# Editing a nanobody against UPF0102 protein GXX51_04460

The target was the bacterial UPF0102 protein GXX51_04460.

Target sequence: MTASSKNLGAQGEELAARYLSACGYVILERNYRSPGGEIDIIAQDGAATCFIEVKTRRSLAYGQPGEHITREKRRRIIRSAISYLSKRGAAAATRACRFDVVYVIFDGATPGDEPRIELVRNAFTL

Starting nanobody, numbered sequentially along the chain: QVQLVESGGGLVQAGGSLRLSCAASGRTDSIAYQGWFRQAPGKERDIVAAISLSGGSPYYADSVKGRFTISRDNAKNTVYLQMNSLKPEDTAVYYCNAGSDGGGGYIFTFSWGQGTQVTVSS

Here is the predicted structure of the unmutated complex.
């Protein structure tokens, strides 16, 4: 991976966290890792604990403007979410949970090369 | 809404086998995911194996691949963990869990059993 590629992803995640906070989310944890996978952002949105994938893109893609989360990626996110909850005890295990996706798009369409940010609540289920 | 009860734990010599069961009751029609976790003394609870009710191959942690098999009996709403070639490092409390649709589409909850002790002696 190039240094600029890593920098873009880190920028995307930081922008996503700020965007989520502006939408009323309370950020709980970032870059959570477990043996079964990883989660970019964990946050509270009202009563729900949200497990959030950040997708950073550089260009417009024809066909499917929103990219799909692969089945394997979904499974990794789900496993990591359960690992996170298992460490918070029985009370956390009964909380409402949701999977969200934030798209951060650096396509040069906005003034000053600002990215477009799209939040998709409930992007996938178990 | 979903209650989970583990059974089948116990004391076994290294190289031996055990089969754990996890019976689900309550709103079992909402279950979409079932799995096994374990917690060794002084360690965090870690995933062992998992199966999605929507299909696909089961997941296994690297430390148990080839030795443990997860399976599910849909009619009984019961998930099993067959543990073969047991090692002392497999000693832990084993917890069953389930992920359930909480209504309204994509909001869901996770349920845990009380756990069953597995002790593997050398």
């Amino acid at each position: 991976m190039t240094a600029s590629s890593k920098n873009l992803g880190a920028q995307g995640e930081e922008l996503a966290a700020r965007y989520l906070s502006a939408c009323g989310y309370v950020i709980l944890e970032r870059n959570y890792r477990s043996p079964g996978g990883e989660i970019d952002i964990i946050a509270q949105d009202g009563a729900a604990t949200c497990f959030i994938e950040v997708k950073t893109r550089r260009s417009l893609a024809y066909g499917q403007p929103g990219e799909h989360i692969t089945r394997e990626k979904r499974r990794r996110i789900i496993r990591s979410a359960i690992s996170y909850l298992s460490k918070r005890g029985a009370a956390a295990a009964t909380r409402a949970c949701r999977f969200d996706v934030v798209y951060v798009i650096f396509d040069g369409a906005t003034p000053g090369d600002e990215p477009r940010i799209e939040l998709v609540r409930n992007a996938f289920t178990l | 809404q979903v209650q989970l009860v583990e059974s089948g734990g116990g004391l076994v010599q290294a190289g031996g086998s055990l089969r754990l069961s996890c019976a689900a009751s309550g709103r079992t029609d909402s279950i979409a995911y079932q799995g096994w976790f374990r917690q060794a003394p002084g360690k965090e609870r870690d995933i062992v194996a998992a199966i999605s009710l929507s299909g696909g191959s089961p997941y296994y942690a690297d430390s148990v691949k080839g030795r443990f098999t997860i399976s599910r009996d849909n009619a009984k709403n019961t998930v099993y963990l067959q543990m073969n070639s047991l090692k002392p490092e497999d000693t832990a409390v084993y917890y069953c869990n389930a992920g359930s649709d909480g209504g309204g589409g994509y909001i869901f909850t996770f349920s845990w059993g009380q756990g069953t002790q597995v002790t593997v002696s050398s």

All structures and binding outcomes here came from computation, and none was measured.

## Candidate 1

The edits were Y59W in CDR2 and F108T and F110Y in CDR3. Tyr59 had rested on target Arg79. Phe108 had covered target residues 97–99 and Leu126, and Phe110 target Ile82, Leu85, Cys97 and Leu126. Relative to the starting baseline, the edits made a far poorer predicted binder. No reliable pose emerged, leaving the cause uncertain, though both CDR3 edits added polarity at largely hydrophobic contacts.

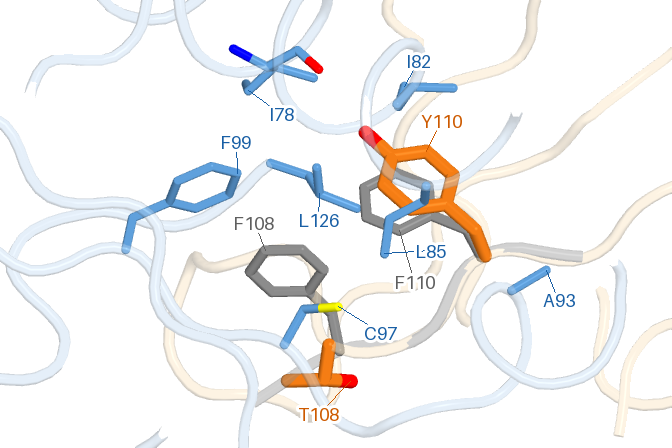
F110Y and F108T overlaid on the earlier pose (old side chains gray, new orange), with target residues including Ile82, Phe99 and Leu126 in blue. Each close-up shows one of several predicted models, with close polar atoms joined by dashes; the text goes by what most predictions agree on, which may be fewer bonds.

## Candidate 2

S52D changed a CDR2 serine with no consistent contact, and F108I replaced the ring beside target Cys97 and Phe99. Carrying both, the binder improved in predicted binding and became the baseline. Asp52 formed salt bridges with target Arg71 and Arg75, while Ile108 kept the backbone hydrogen bond to target Cys97. Charge pairing with the basic helix plausibly helped, although neither edit was tested alone.

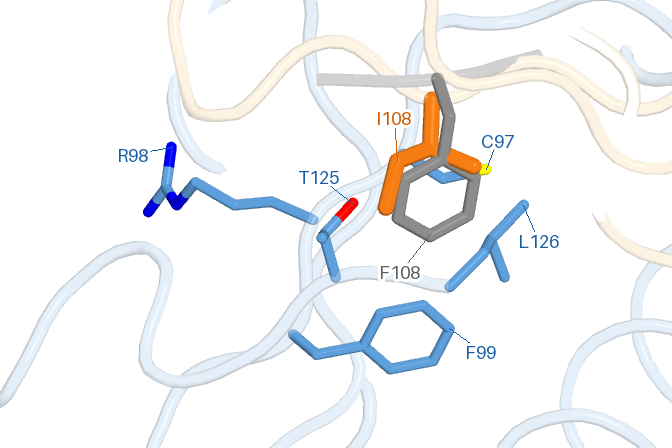
F108I beside target Cys97, Phe99, Thr125 and Leu126.

## Candidate 3

Y59L and F110L removed rings lying against target Arg79 and Ile82/Leu85, respectively. T109G removed a side chain grazing target Thr94 and Arg95. Predicted binding went down sharply, and the baseline stood. The complex could not be modelled confidently. Glycine may have loosened CDR3, but the edits could not be separated.

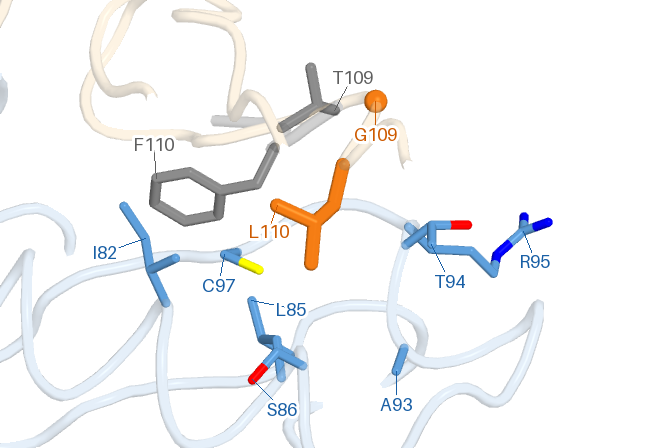
F110L and T109G near target Ile82, Leu85, Thr94 and Arg95.

## Candidate 4

G99L, I108Y and F110L all lay in CDR3. Gly99 had only brushed target Leu126, Ile108 had contacted target Phe99 and Leu126, and Phe110 had sat on target Ile82 and Leu85. The edits made a better predicted binder, and all were carried forward.

Leu99 packed against target Phe99 and Leu126. Tyr108 added a hydrogen bond to the backbone of target Leu126. Leu110 kept the helix contacts and made a backbone hydrogen bond with target Arg95. Fuller hydrophobic packing and the new bonds probably contributed, and F110L alone evidently did not explain candidate 3.

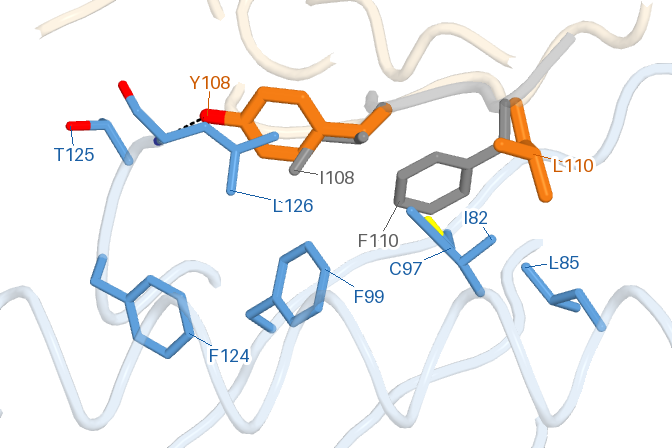
I108Y and F110L against target Ile82, Leu85, Phe99 and Leu126.

## Candidate 5

G105S changed a CDR3 residue without a stable contact, and L110Q replaced the leucine on target Ile82 and Leu85. With these edits, predicted binding was severely impaired, and the baseline stayed. Ser105 found no partner. Gln110 lost target Ile82 and the bond to Arg95, and the binder's framework lost contacts with target Ser83 and Ser86. A polar amide probably suited this hydrophobic patch poorly.

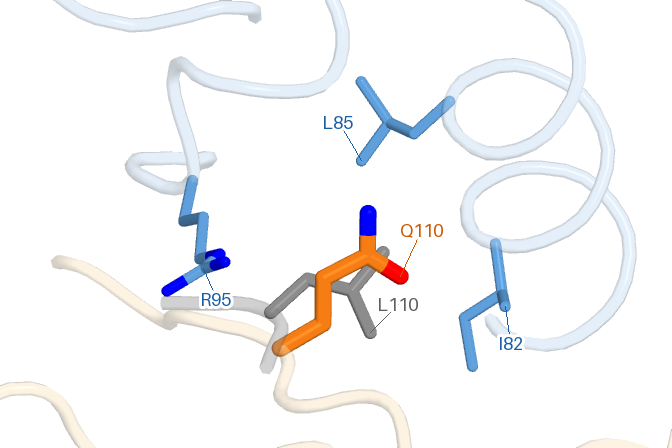
L110Q beside target Ile82, Leu85 and Arg95.

## Candidate 6

Y33Q replaced a CDR1 tyrosine lying on target Ile78, Arg79 and Ile82. L99G and Y108D replaced two residues covering target Phe99 and Leu126. Predicted binding fell steeply, so none was kept. There was no dependable pose to inspect, but stripping away so much nonpolar surface was a plausible cause.

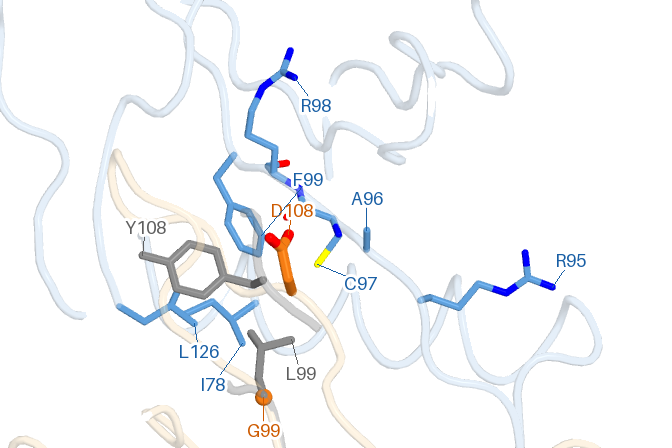
Y108D and L99G overlaid on the earlier pose, near target Cys97, Phe99 and Leu126.

## Candidate 7

Y33E changed the same CDR1 tyrosine, and Y106G removed a CDR3 ring touching target Asn122 and Thr125. The result was predicted to be about equivalent to the baseline, which was retained. Glu33 held only target Ile78, and Gly106 barely reached the target. Neither ring appeared indispensable here.

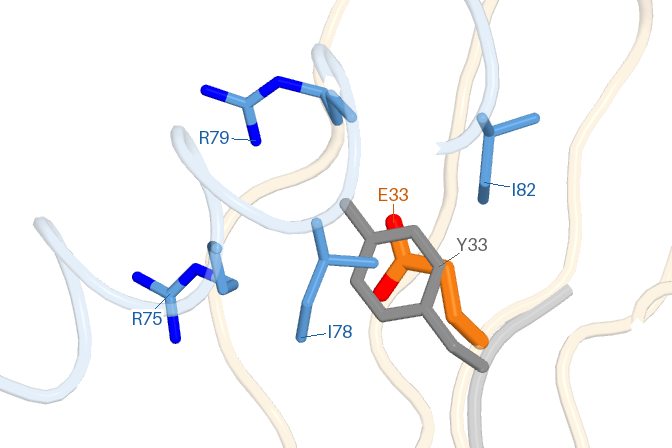
Y33E near target Ile78, Arg79 and Ile82.

## Candidate 8

D52E, G56Q and Y59D were all in CDR2. Asp52 had paired with target Arg71 and Arg75, Gly56 had skimmed target Arg75, and Tyr59 had touched target Gly36 and Arg79. Predicted binding was essentially unchanged, as was the baseline. In a shifted pose, Glu52 paired with target Arg74, Gln56 hydrogen-bonded to target Arg71, and Asp59 paired with target Arg79. These gains may have been offset by binder Phe37 leaving target Ser83 and Ser86.

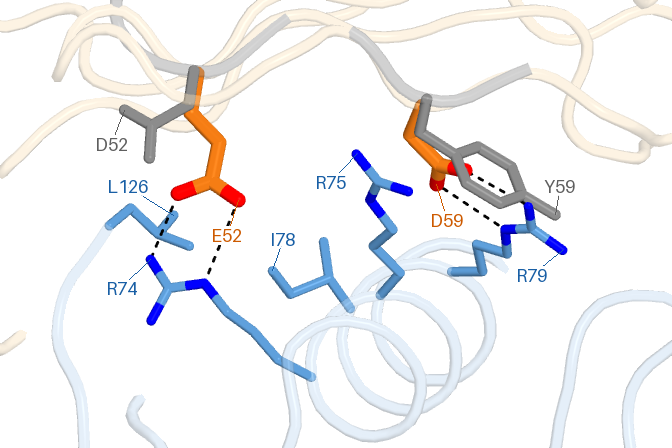
Y59D and D52E near target Arg74, Arg75 and Arg79, with the old binder overlaid on the new pose.

## Candidate 9

S57D changed a CDR2 serine with no regular partner, Y106G again removed the ring on target Asn122 and Thr125, and T109L replaced a threonine on target Thr94. Predicted binding went up, and this became the baseline. Leu109 reached target Ala96 as well as Thr94, Gly106 made only glancing contact, and Asp57 made no steady one. Extra packing or longer-range attraction to the target's arginines could have helped.

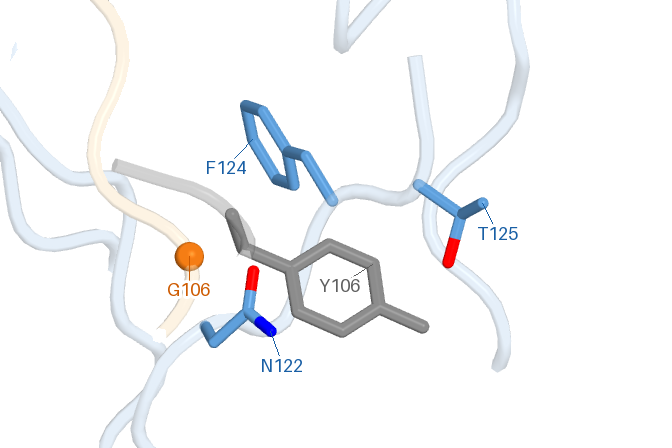
Y106G near target Asn122, Phe124 and Thr125.

## Candidate 10

Y59W and Y108W enlarged the rings on target Arg79 and Phe99/Leu126, respectively, while L109V shortened the side chain on target Thr94 and Ala96. The edits gave a comparable predicted binder and were not adopted. Trp59 added target Pro35 and Gly36, but Trp108 lost the hydrogen bond to target Leu126, and Val109 only grazed target Arg95. Gains and losses may have cancelled.

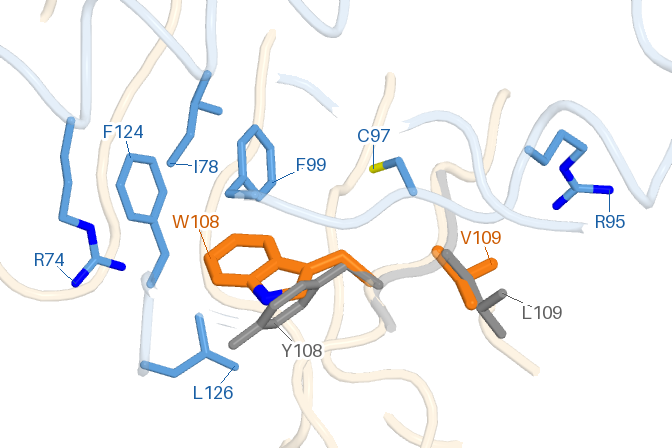
Y108W and L109V near target Arg95, Phe99 and Leu126.

## Candidate 11

D52I replaced the aspartate paired with target Arg75, I107W the isoleucine on target Arg98, and Y108E the tyrosine on target Phe99 and Leu126. Carrying these, the binder was greatly impaired in predicted binding, and the baseline held. Trp107 gained target Ala96, but Ile52 could form no salt bridge and Glu108 lost target Leu126. The missing ion pair and a charge beside hydrophobic residues were both plausible costs.

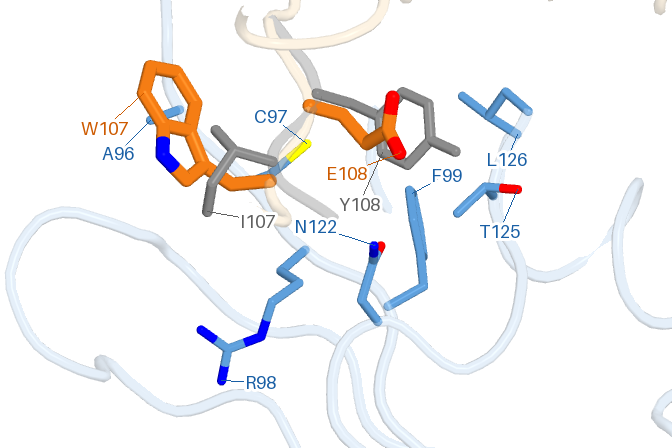
Y108E and I107W near target Ala96, Arg98, Phe99 and Leu126.

## Candidate 12

G105E changed a glycine skimming target Arg98 and Asn122. Y108Q and L109N put amides in place of the residues on target Phe99/Leu126 and Thr94/Ala96, respectively. Predicted binding stayed about level, leaving the baseline in place. Glu105 remained peripheral, and Asn109 kept target Thr94. Gln108 still packed on both partners, suggesting that a long, neutral side chain could stand in for the ring.

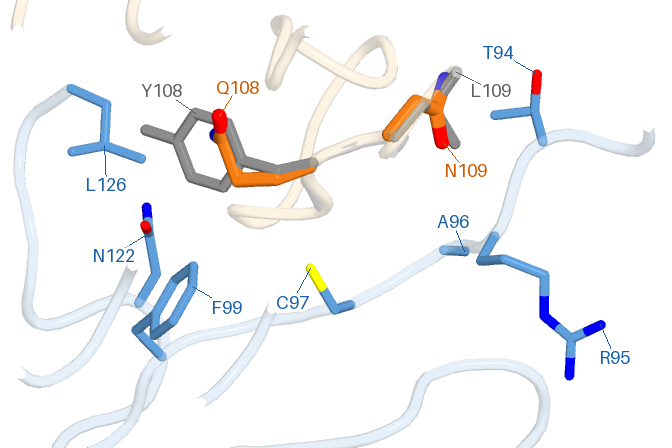
Y108Q and L109N near target Thr94, Ala96, Phe99 and Leu126.

## Candidate 13

D52E lengthened the acid paired with target Arg75, Y59N replaced the ring on target Arg79, and G106N changed a glycine with marginal contacts. The edits made a poorer predicted binder and were dropped. The pose moved much as in candidate 8, with Glu52 turning to target Arg74 and binder Phe37 losing target Ser83 and Ser86. Asn106 added little. Asn59 touched target Arg75 but lacked the salt bridge of Asp59, perhaps leaving the shift uncompensated.

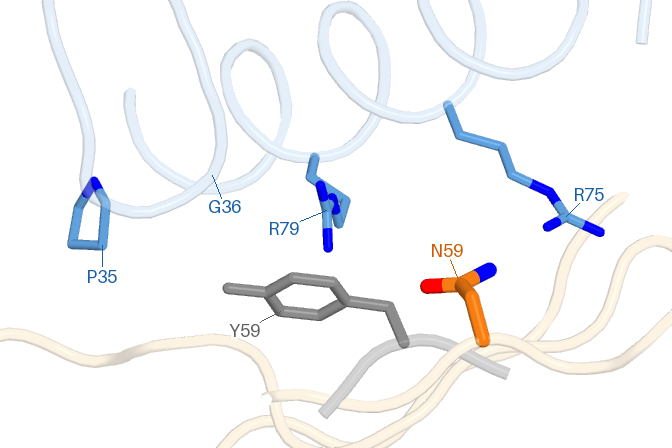
Y59N near target Pro35, Arg75 and Arg79.

## Candidate 14

Y33M and Y59L replaced the rings on target Ile78/Ile82 and Arg79, respectively, and L109Y introduced a ring at target Thr94 and Ala96. Predicted binding was heavily impaired, and the baseline remained. Leu59 and Tyr109 kept their partners, while Met33 lost target Ile82 and binder Phe37 lost target Ser83 and Ser86. New polar contacts formed elsewhere, so the contacts did not readily explain so large a drop.

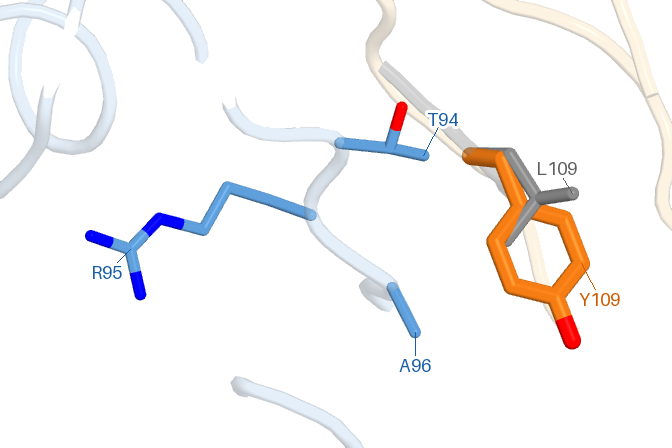
L109Y beside target Thr94, Arg95 and Ala96.

## Candidate 15

A32V, Y33E and L99F changed residues that had touched target Leu126, Ile78/Ile82 and Phe99, respectively. Predicted binding went down, and the edits were set aside. Val32 lost target Leu126, Glu33 traded target Ile82 for a salt bridge with Arg79, and the binder's new Phe99 spread onto target Ile78, Ile82 and Cys97. Crowding was possible, but the contacts gave no clear cause.

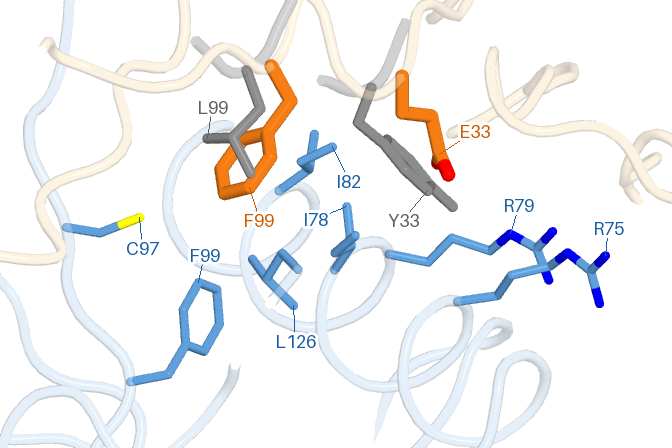
L99F and Y33E near target Ile78, Arg79, Ile82 and Phe99.

## Candidate 16

Y59K, I107F and L109K replaced residues on target Arg79, Arg98 and Thr94/Ala96, respectively. The result was a weaker predicted binder than the baseline, which was kept. Phe107 added target Ala48 and Ala96, but Lys59 put positive charge beside target Arg79. Lys109 scarcely touched target Thr94, and binder Leu110 lost its backbone bond to target Arg95. Repulsion and a looser CDR3 probably outweighed the added packing.

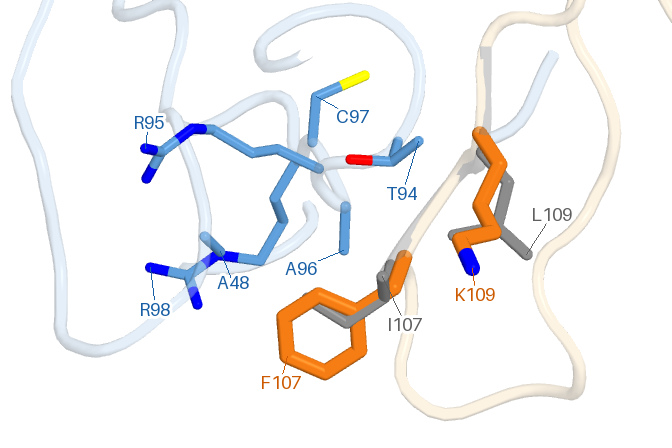
I107F and L109K near target Ala48, Thr94, Ala96 and Arg98.

## Candidate 17

G106E and S111R changed CDR3 residues that had only brushed the target, around Asn122 and Thr94, respectively. Predicted binding was about unchanged, and the baseline stood. Arg111 hydrogen-bonded to target Thr94, Glu106 stayed marginal, and binder Ile107 lost target Arg98. These peripheral positions appeared tolerant of charge.

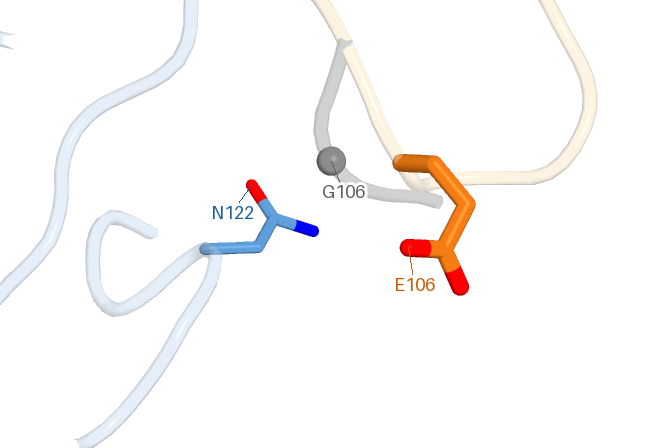
G106E near target Asn122.

## The final design and what the target wanted

Candidate 9 was the best design, with a confidently modelled interface and far better predicted binding than the start. It differed by S52D, S57D, G99L, Y106G, F108Y, T109L and F110L.

Final sequence: QVQLVESGGGLVQAGGSLRLSCAASGRTDSIAYQGWFRQAPGKERDIVAAIDLSGGDPYYADSVKGRFTISRDNAKNTVYLQMNSLKPEDTAVYYCNALSDGGGGGIYLLSWGQGTQVTVSS

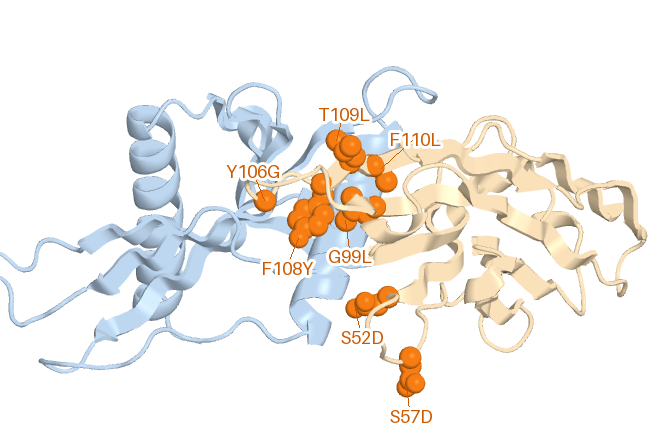
The final complex, with the target pale blue, the binder pale orange and side chains differing from the start as orange spheres.

The predictions favored a CDR3 held by backbone hydrogen bonds from binder positions 108 and 110 to target Cys97 and Arg95. Around these they favored hydrophobic packing: Leu110 on target Ile82 and Leu85, Leu109 on target Thr94 and Ala96, and Leu99 on target Phe99. Position 108 suited a sizeable neutral side chain, with tyrosine also bonding to target Leu126.

Along the target's arginine-rich helix, the predictions favored binder Asp52 opposite Arg75, Tyr59 against Arg79 and Tyr33 on Ile78 and Ile82. Framework Phe37 and Trp112 covered target Ile82 and Ser86. Binder positions 105, 106 and 111 appeared more forgiving.

The changes to avoid were acids at binder position 108, glutamine at 110, loss of the acid at 52, and lysine or leucine at 59. Each occurred only alongside other edits, so these remained inferences from the predictions.